# Changing a minibinder's interface with an Lsm14-like domain

The target is an Lsm14-like N-terminal domain-containing protein from a Planctomycetota bacterium, possibly just one domain of it. The site spans a short strand, a polar loop, a helix bearing two aromatic residues, and the loop beyond.

Target sequence: MESWKAYVGQVVVVDTDSQFVYLGTLKEAGERFVVLADADAHDARQSASTKEQYVMDTKRFGVKPNRREVAVRTELVVSLSRLEDVVLY

Starting binder, 85 residues: SRLALFEKQVDQLEGFSPEEKAAFKAFIKKQGIDSPEYKGMSLAEVMKSIGLTLSQAKSPEEYKEYRLYIFLIDRFVIHYKRVMQ

Folding the sequences together gives this model.
């Protein structure tokens, strides 16, 4: 948790152990919630692409927000990374 | 027409530039989505059926364009299903 606070203000990829992945600007990395602003709450089951391809395409073409703000339970987060650190291939 | 409905819905997509939307419209127009082969299909079904792949690109420029169009097709289908529910 404390290491994720260093990413506040940056665009991050929040992966979960579900079909959802969240891309947006990190506002808060707390004990109970990770809060993103201007985020796309993306349901990979509604998409023809994998989470991986969606994340790479979002780095290429920009975040397309559907939530002004979203709080994700910290316990459901598998990983958090900066969008700029996503490797394109 | 199906093309007219398509163009109206592309204009409603958030986060894409006018240039990206115009290129996408031109590309889809060339696919002939008003063709009789698509009779009875919803616009979402037609868009999914285009089957665009990166292996079809014959140049680095086409590769970049097709990557955008594949992404836009997916975002369009998601948008269209939400709007037309």

All structures here are computed, and so is every verdict on whether a change strengthens or weakens binding; nothing is measured. Each round alters the baseline, the best design so far. Changed residues always belong to the binder, and their partners are marked as the target's.

## Helix 4 across the site

Round 1 makes L68→F, D74→N and R75→Q, all in helix 4. L68 rests on target F61, D74 hydrogen-bonds to target S47 and the A48 backbone, and R75 forms a salt bridge with target D40. The variant is predicted to associate more readily and becomes the baseline. F68 stays on target F61, N74 adds contacts with target S49 and Y54, and Q75 hydrogen-bonds to target D40 and Y54. Amides both donate and accept hydrogen bonds, which may suit this polar patch, though the three changes share the credit.

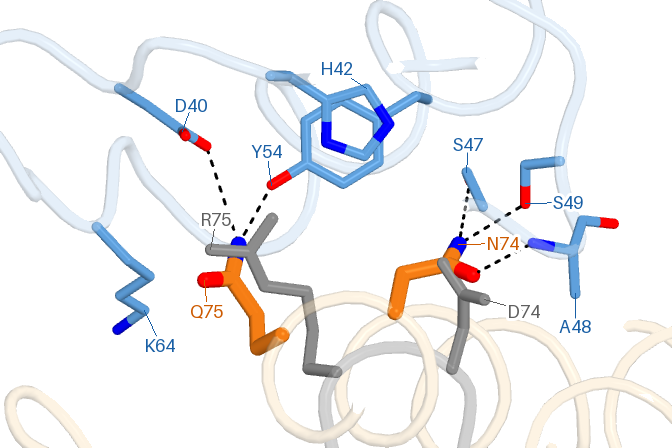
D74→N and R75→Q near target D40, S47, S49 and Y54, with old side chains gray, new ones orange and target residues blue. Each close-up shows one of several predicted models, with close polar atoms joined by dashes; the text counts only contacts that most of the models share.

Round 2 makes R67→K and R82→K. R67 forms a salt bridge with target D57, hydrogen-bonds to S49 and lies against Q53 and F61; binder R82 grazes target N66. Predicted binding is far inferior to the baseline's. No reliable pose emerges. Both charges are preserved, so arginine's broad, flat tip may matter.

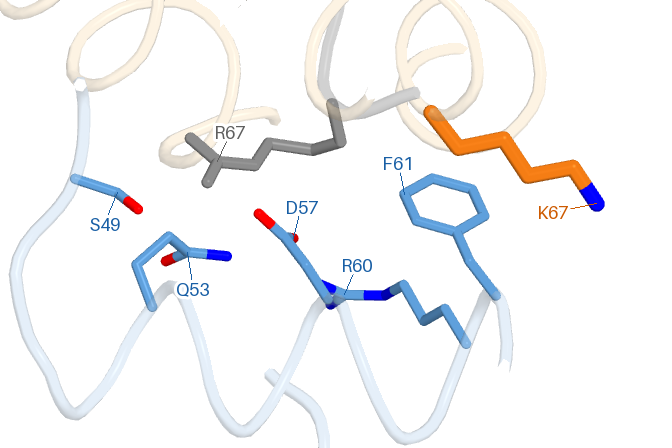
R67→K beside target D57, R60 and F61.

Round 3 pairs L52→I, in helix 3 against target A48, with R67→L, at the salt bridge to target D57. The prediction is strongly unfavorable. The binder cannot be placed with confidence, plausibly because leucine offers the target's aspartate no partner.

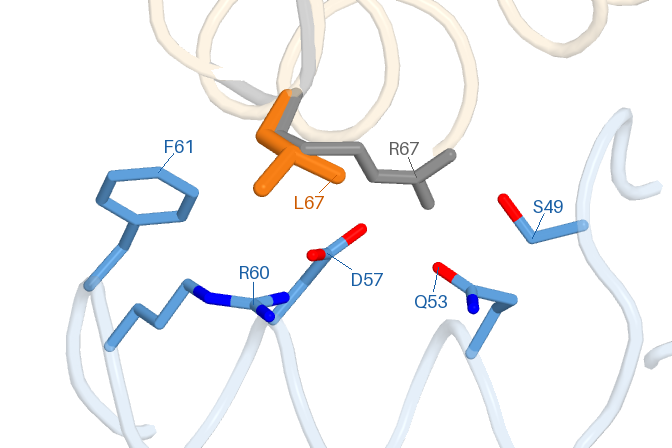
R67→L overlaid on the baseline pose, near target D57 and F61.

Round 4 makes F71→A, N74→D and V77→F. F71 nestles among target Y54, D57, T58, F61 and K64, N74 binds the target's S47–S49 loop, and V77 touches target Q46. Computed affinity is much lower. The pose is uncertain; removing the central ring probably leaves a gap, although the other changes may contribute.

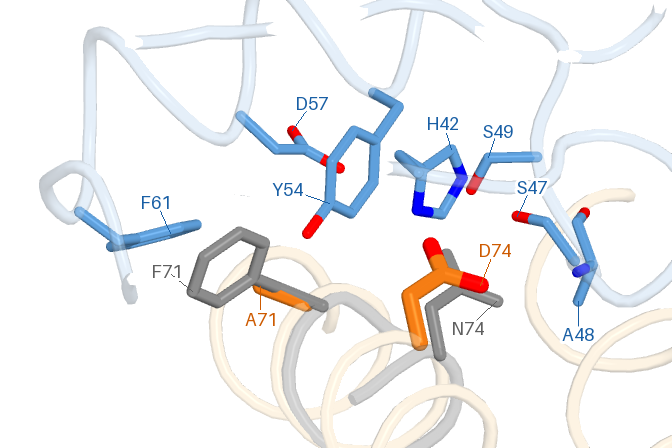
N74→D and F71→A overlaid on the baseline pose, near target S47, Y54 and F61.

## The target's strand and polar loop

Round 5 makes Y63→D and I78→Q, at opposite ends of the helix 4 contact surface. Y63 hydrogen-bonds to target Q53, and I78 leans on target H42. The pair is a predicted improvement and enters the baseline. D63 has no lasting partner, while Q78 adds a hydrogen bond to target H42. An amide may suit this polar strand better than a hydrocarbon.

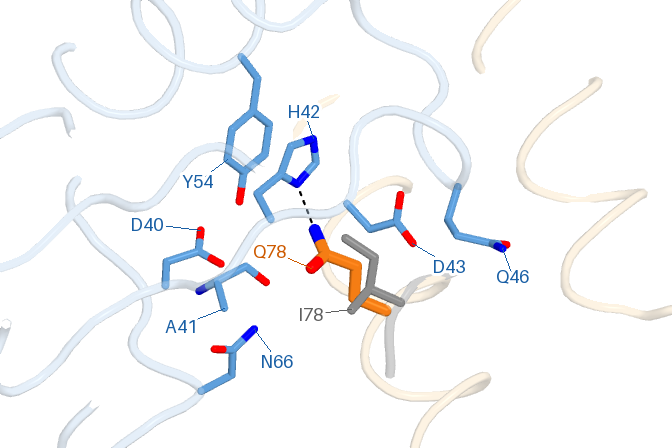
I78→Q beside target D40, H42 and N66.

Round 6 reverses two charges with K48→E and R67→E. K48, in helix 3, hydrogen-bonds to the target's R45 backbone; R67 pairs with target D57 but sits near the like-charged R60. The variant loses heavily on predicted affinity. E48 leaves the interface, and E67 pairs with target R60 instead. That bridge apparently cannot repay the lost contacts, perhaps because target D57 now faces another acid.

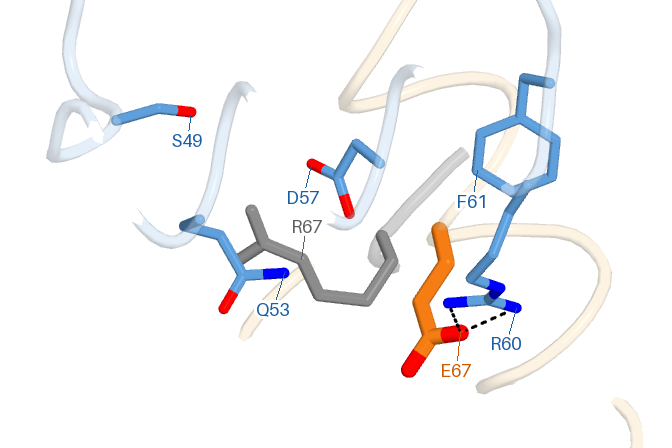
R67→E near target D57 and R60.

Round 7 makes L52→S and V77→I, whose old side chains touch target A48 and Q46, respectively. The variant is predicted to associate more readily, and both changes join the baseline. The new residues only skim the target, while binder K81 gains a hydrogen bond to target Q46. The benefit may be indirect; the contacts do not settle it.

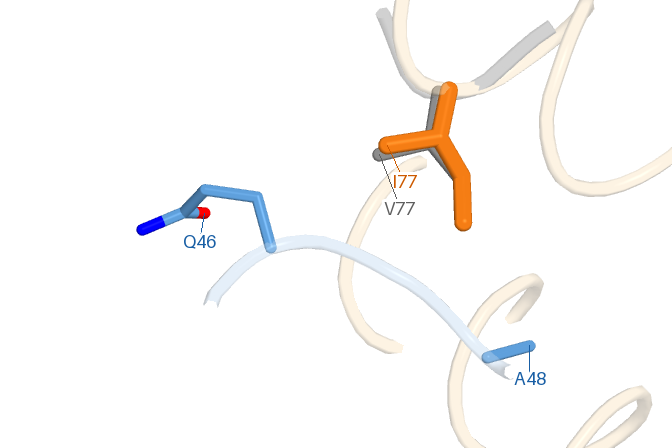
V77→I beside target Q46 and A48.

## The target's aromatic helix and flanking loops

Round 8 makes F68→Y and F71→E. Both phenylalanines lie on target F61, with F71 also reaching Y54. Modelled binding is far inferior. No dependable pose is found. Burying a carboxylate among aromatic rings and next to target D57 is probably costly, so tyrosine's own effect is unclear.

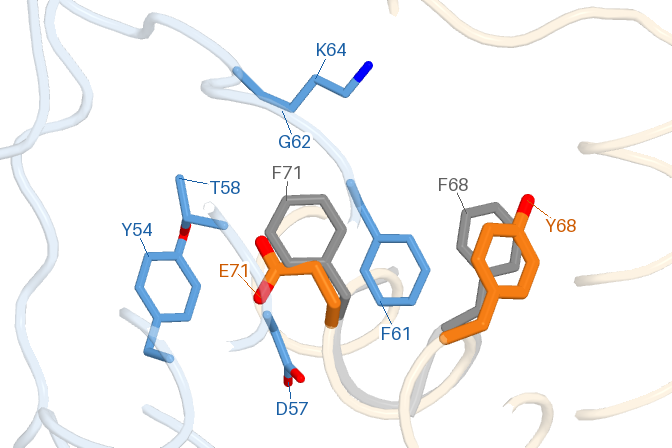
F71→E and F68→Y overlaid on the baseline pose, near target Y54, D57 and F61.

Round 9 makes F16→M, Q75→K and R82→L. F16, in a binder loop, and Q75 both contact target K64; Q75 also hydrogen-bonds to target Y54, and R82 brushes target N66. The predicted effect is very unfavorable. M16 and L82 make no lasting contact. K75 forms a salt bridge with target D40, but binder Q78 loses its bonds to target D40 and H42, suggesting that lysine disrupts the neighboring network.

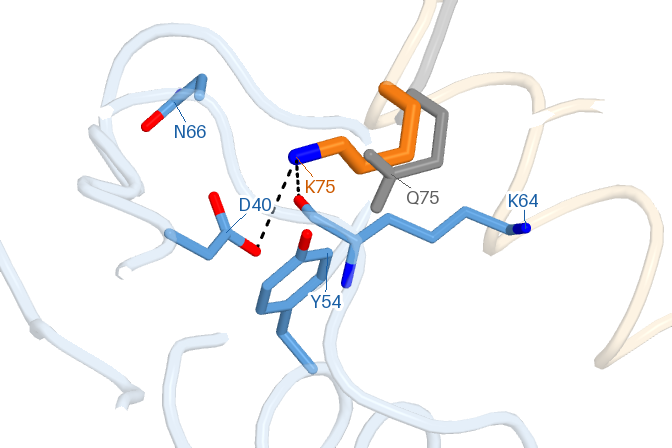
Q75→K among target D40, Y54 and K64.

Round 10 makes K48→Y and G51→F in helix 3. K48 binds the target's R45 backbone, and G51 just reaches target A48. Affinity is expected to be much lower. Both rings settle on target A48, and lysine's hydrogen bond disappears. Added bulk seems a poor substitute along this polar loop.

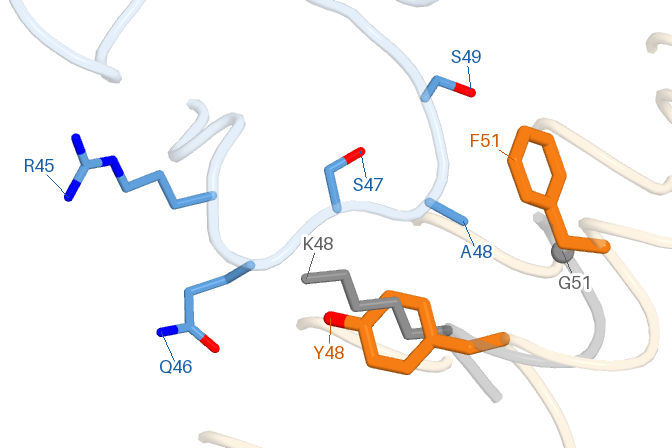
K48→Y and G51→F along target residues R45 to S49.

Round 11 makes F16→D, F71→L and Q75→M. All three old residues touch target K64, and F71 and Q75 also meet target Y54. The combination is a major predicted setback. D16 gains a salt bridge with target K64, but binder G15 loses its backbone bond there. L71 falls short of target T58 and K64, and M75 gives up the bond to target Y54. Hydrophobicity alone seems insufficient.

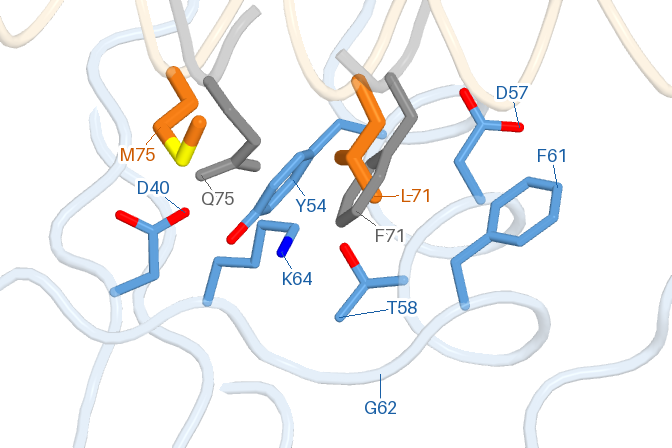
F71→L and Q75→M near target Y54, T58, F61 and K64.

Round 12 makes F68→H and F71→V, again replacing the rings on target F61. The variant loses by a wide margin in computed affinity. Its placement is unresolved. Histidine is more polar, and valine is small and less comfortable in a helix, so either could weaken the aromatic cluster.

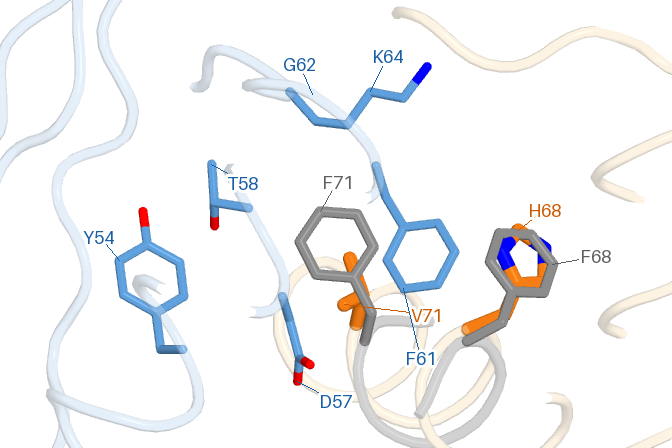
F71→V and F68→H overlaid on the baseline pose, near target Y54 and F61.

## Polar contacts along helix 4

Round 13 makes Q9→F, F68→P and Q78→I. Q9, in helix 1, has no regular target partner; F68 touches target F61, and Q78 hydrogen-bonds to target D40 and H42. The variant is predicted to associate far less readily. F9 stays clear, P68 still meets target F61, and I78 trades its position's hydrogen bonds for contact with target N66. That loss, or proline straining helix 4, could explain the result.

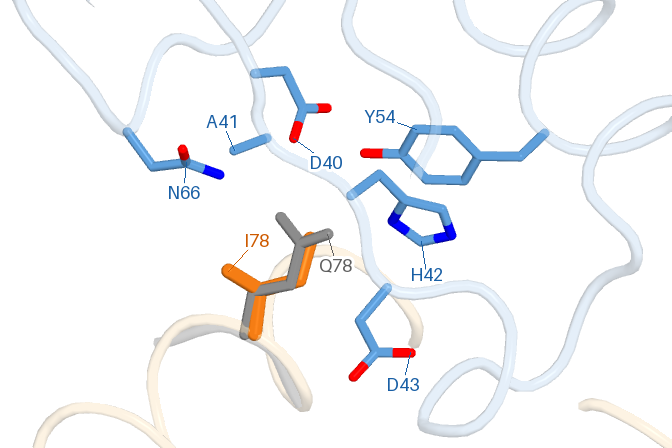
Q78→I near target D40, H42 and N66.

Round 14 makes G51→A, next to target A48, and N74→E, where asparagine hydrogen-bonds to the target's S47–S49 loop. Predicted binding is greatly inferior. A51 barely reaches the target and E74 keeps the loop bonds, although binder K48 loses its bond to the target's R45 backbone. The contacts explain little; burying a charge may be costly.

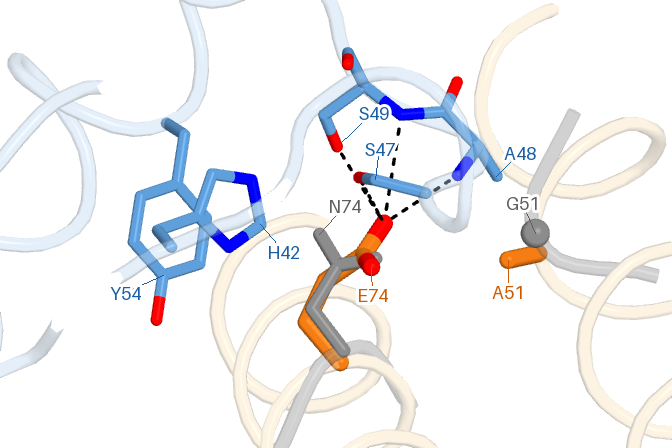
N74→E and G51→A near target S47, A48, S49 and Y54.

Round 15 makes R67→Q, Q78→S and K81→E. The old residues bind target D57, the D40/H42 pair and Q46, respectively. The prediction is sharply unfavorable. Q67 hydrogen-bonds to target R60, while S78 and E81 only graze the surface. Three polar anchors vanish together, and any of them could matter.

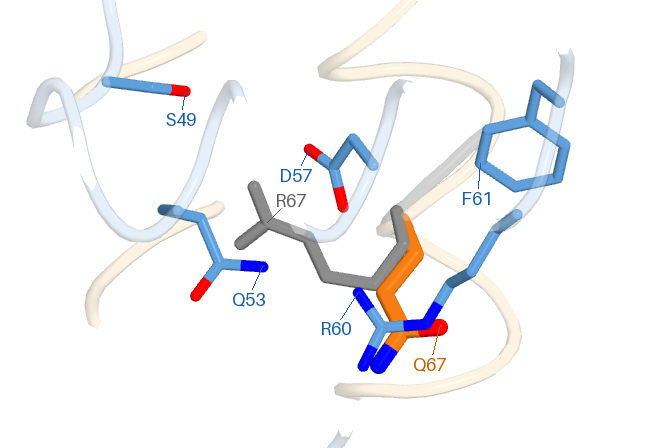
R67→Q near target D57, R60 and F61.

Round 16 makes F16→I, against target K64, and R67→Y, at the bridge to target D57. Modelled affinity is far lower. I16 loses contact, and Y67 lies against target R60 and F61 without a salt bridge. Like every other replacement at 67, it comes with another change, so arginine's importance remains an inference.

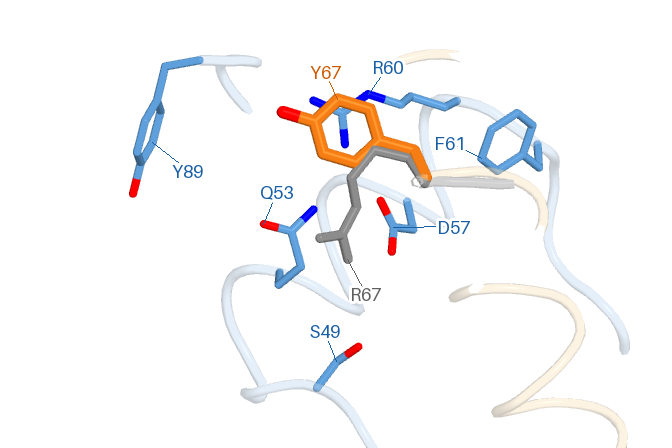
R67→Y beside target D57, R60 and F61.

Round 17 makes S55→R, F68→T and Q75→R. S55, in helix 3, skims target A48; F68 rests on target F61, and Q75 contacts target Y54 and K64. Together they are a large predicted setback. No trustworthy pose results. Losing the ring, or placing a positive charge beside target K64, may be responsible.

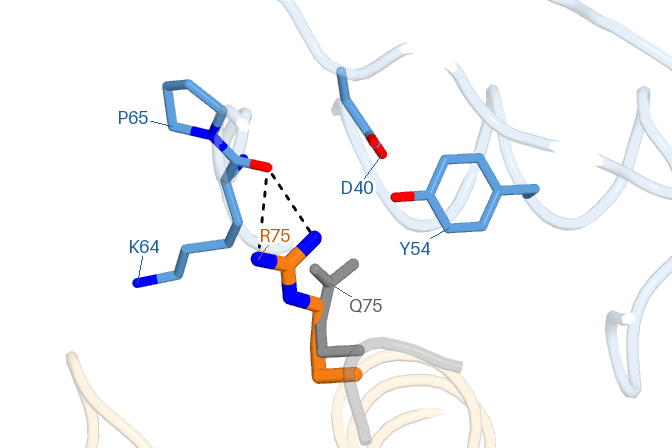
Q75→R overlaid on the baseline pose, near target D40, Y54 and K64.

## The whole interface

The best design comes from round 7 and carries L52→S, Y63→D, L68→F, D74→N, R75→Q, V77→I and I78→Q. It is predicted to bind far better than the start, with a confidently modelled interface.

Final binder: SRLALFEKQVDQLEGFSPEEKAAFKAFIKKQGIDSPEYKGMSLAEVMKSIGSTLSQAKSPEEDKEYRFYIFLINQFIQHYKRVMQ

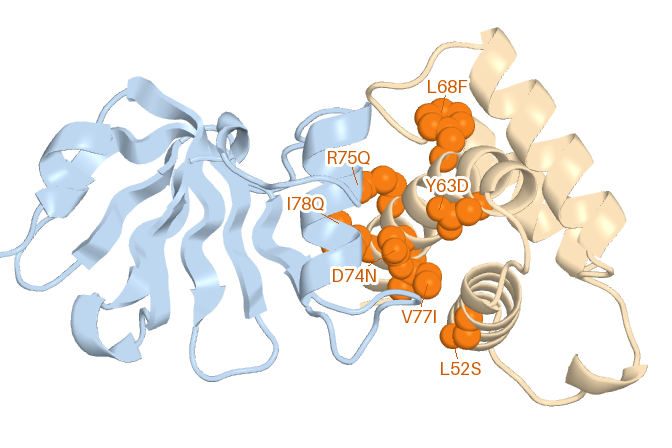
The final complex, with the target pale blue, the binder pale orange and side chains that differ from the start as orange spheres.

No change was tested alone, but the predictions favor an aromatic center bordered by polar contacts, mostly on helix 4. Binder F71 fills the space around target Y54 and F61, F68 supports it on target F61, and R67 pairs with target D57. Neutral amides suit the polar side: N74 for target S47–S49, Q75 for target Y54, and Q78 for target D40 and H42. At the edges, binder G15 and F16 hold target K64, K48 reaches the target's R45 backbone, and K81 binds target Q46.

The predictions argue against shrinking the rings, replacing R67, charging positions 71, 74 or 75, and adding bulk at 48 and 51. A new salt bridge is no guarantee of better predicted binding when it comes at the expense of existing contacts.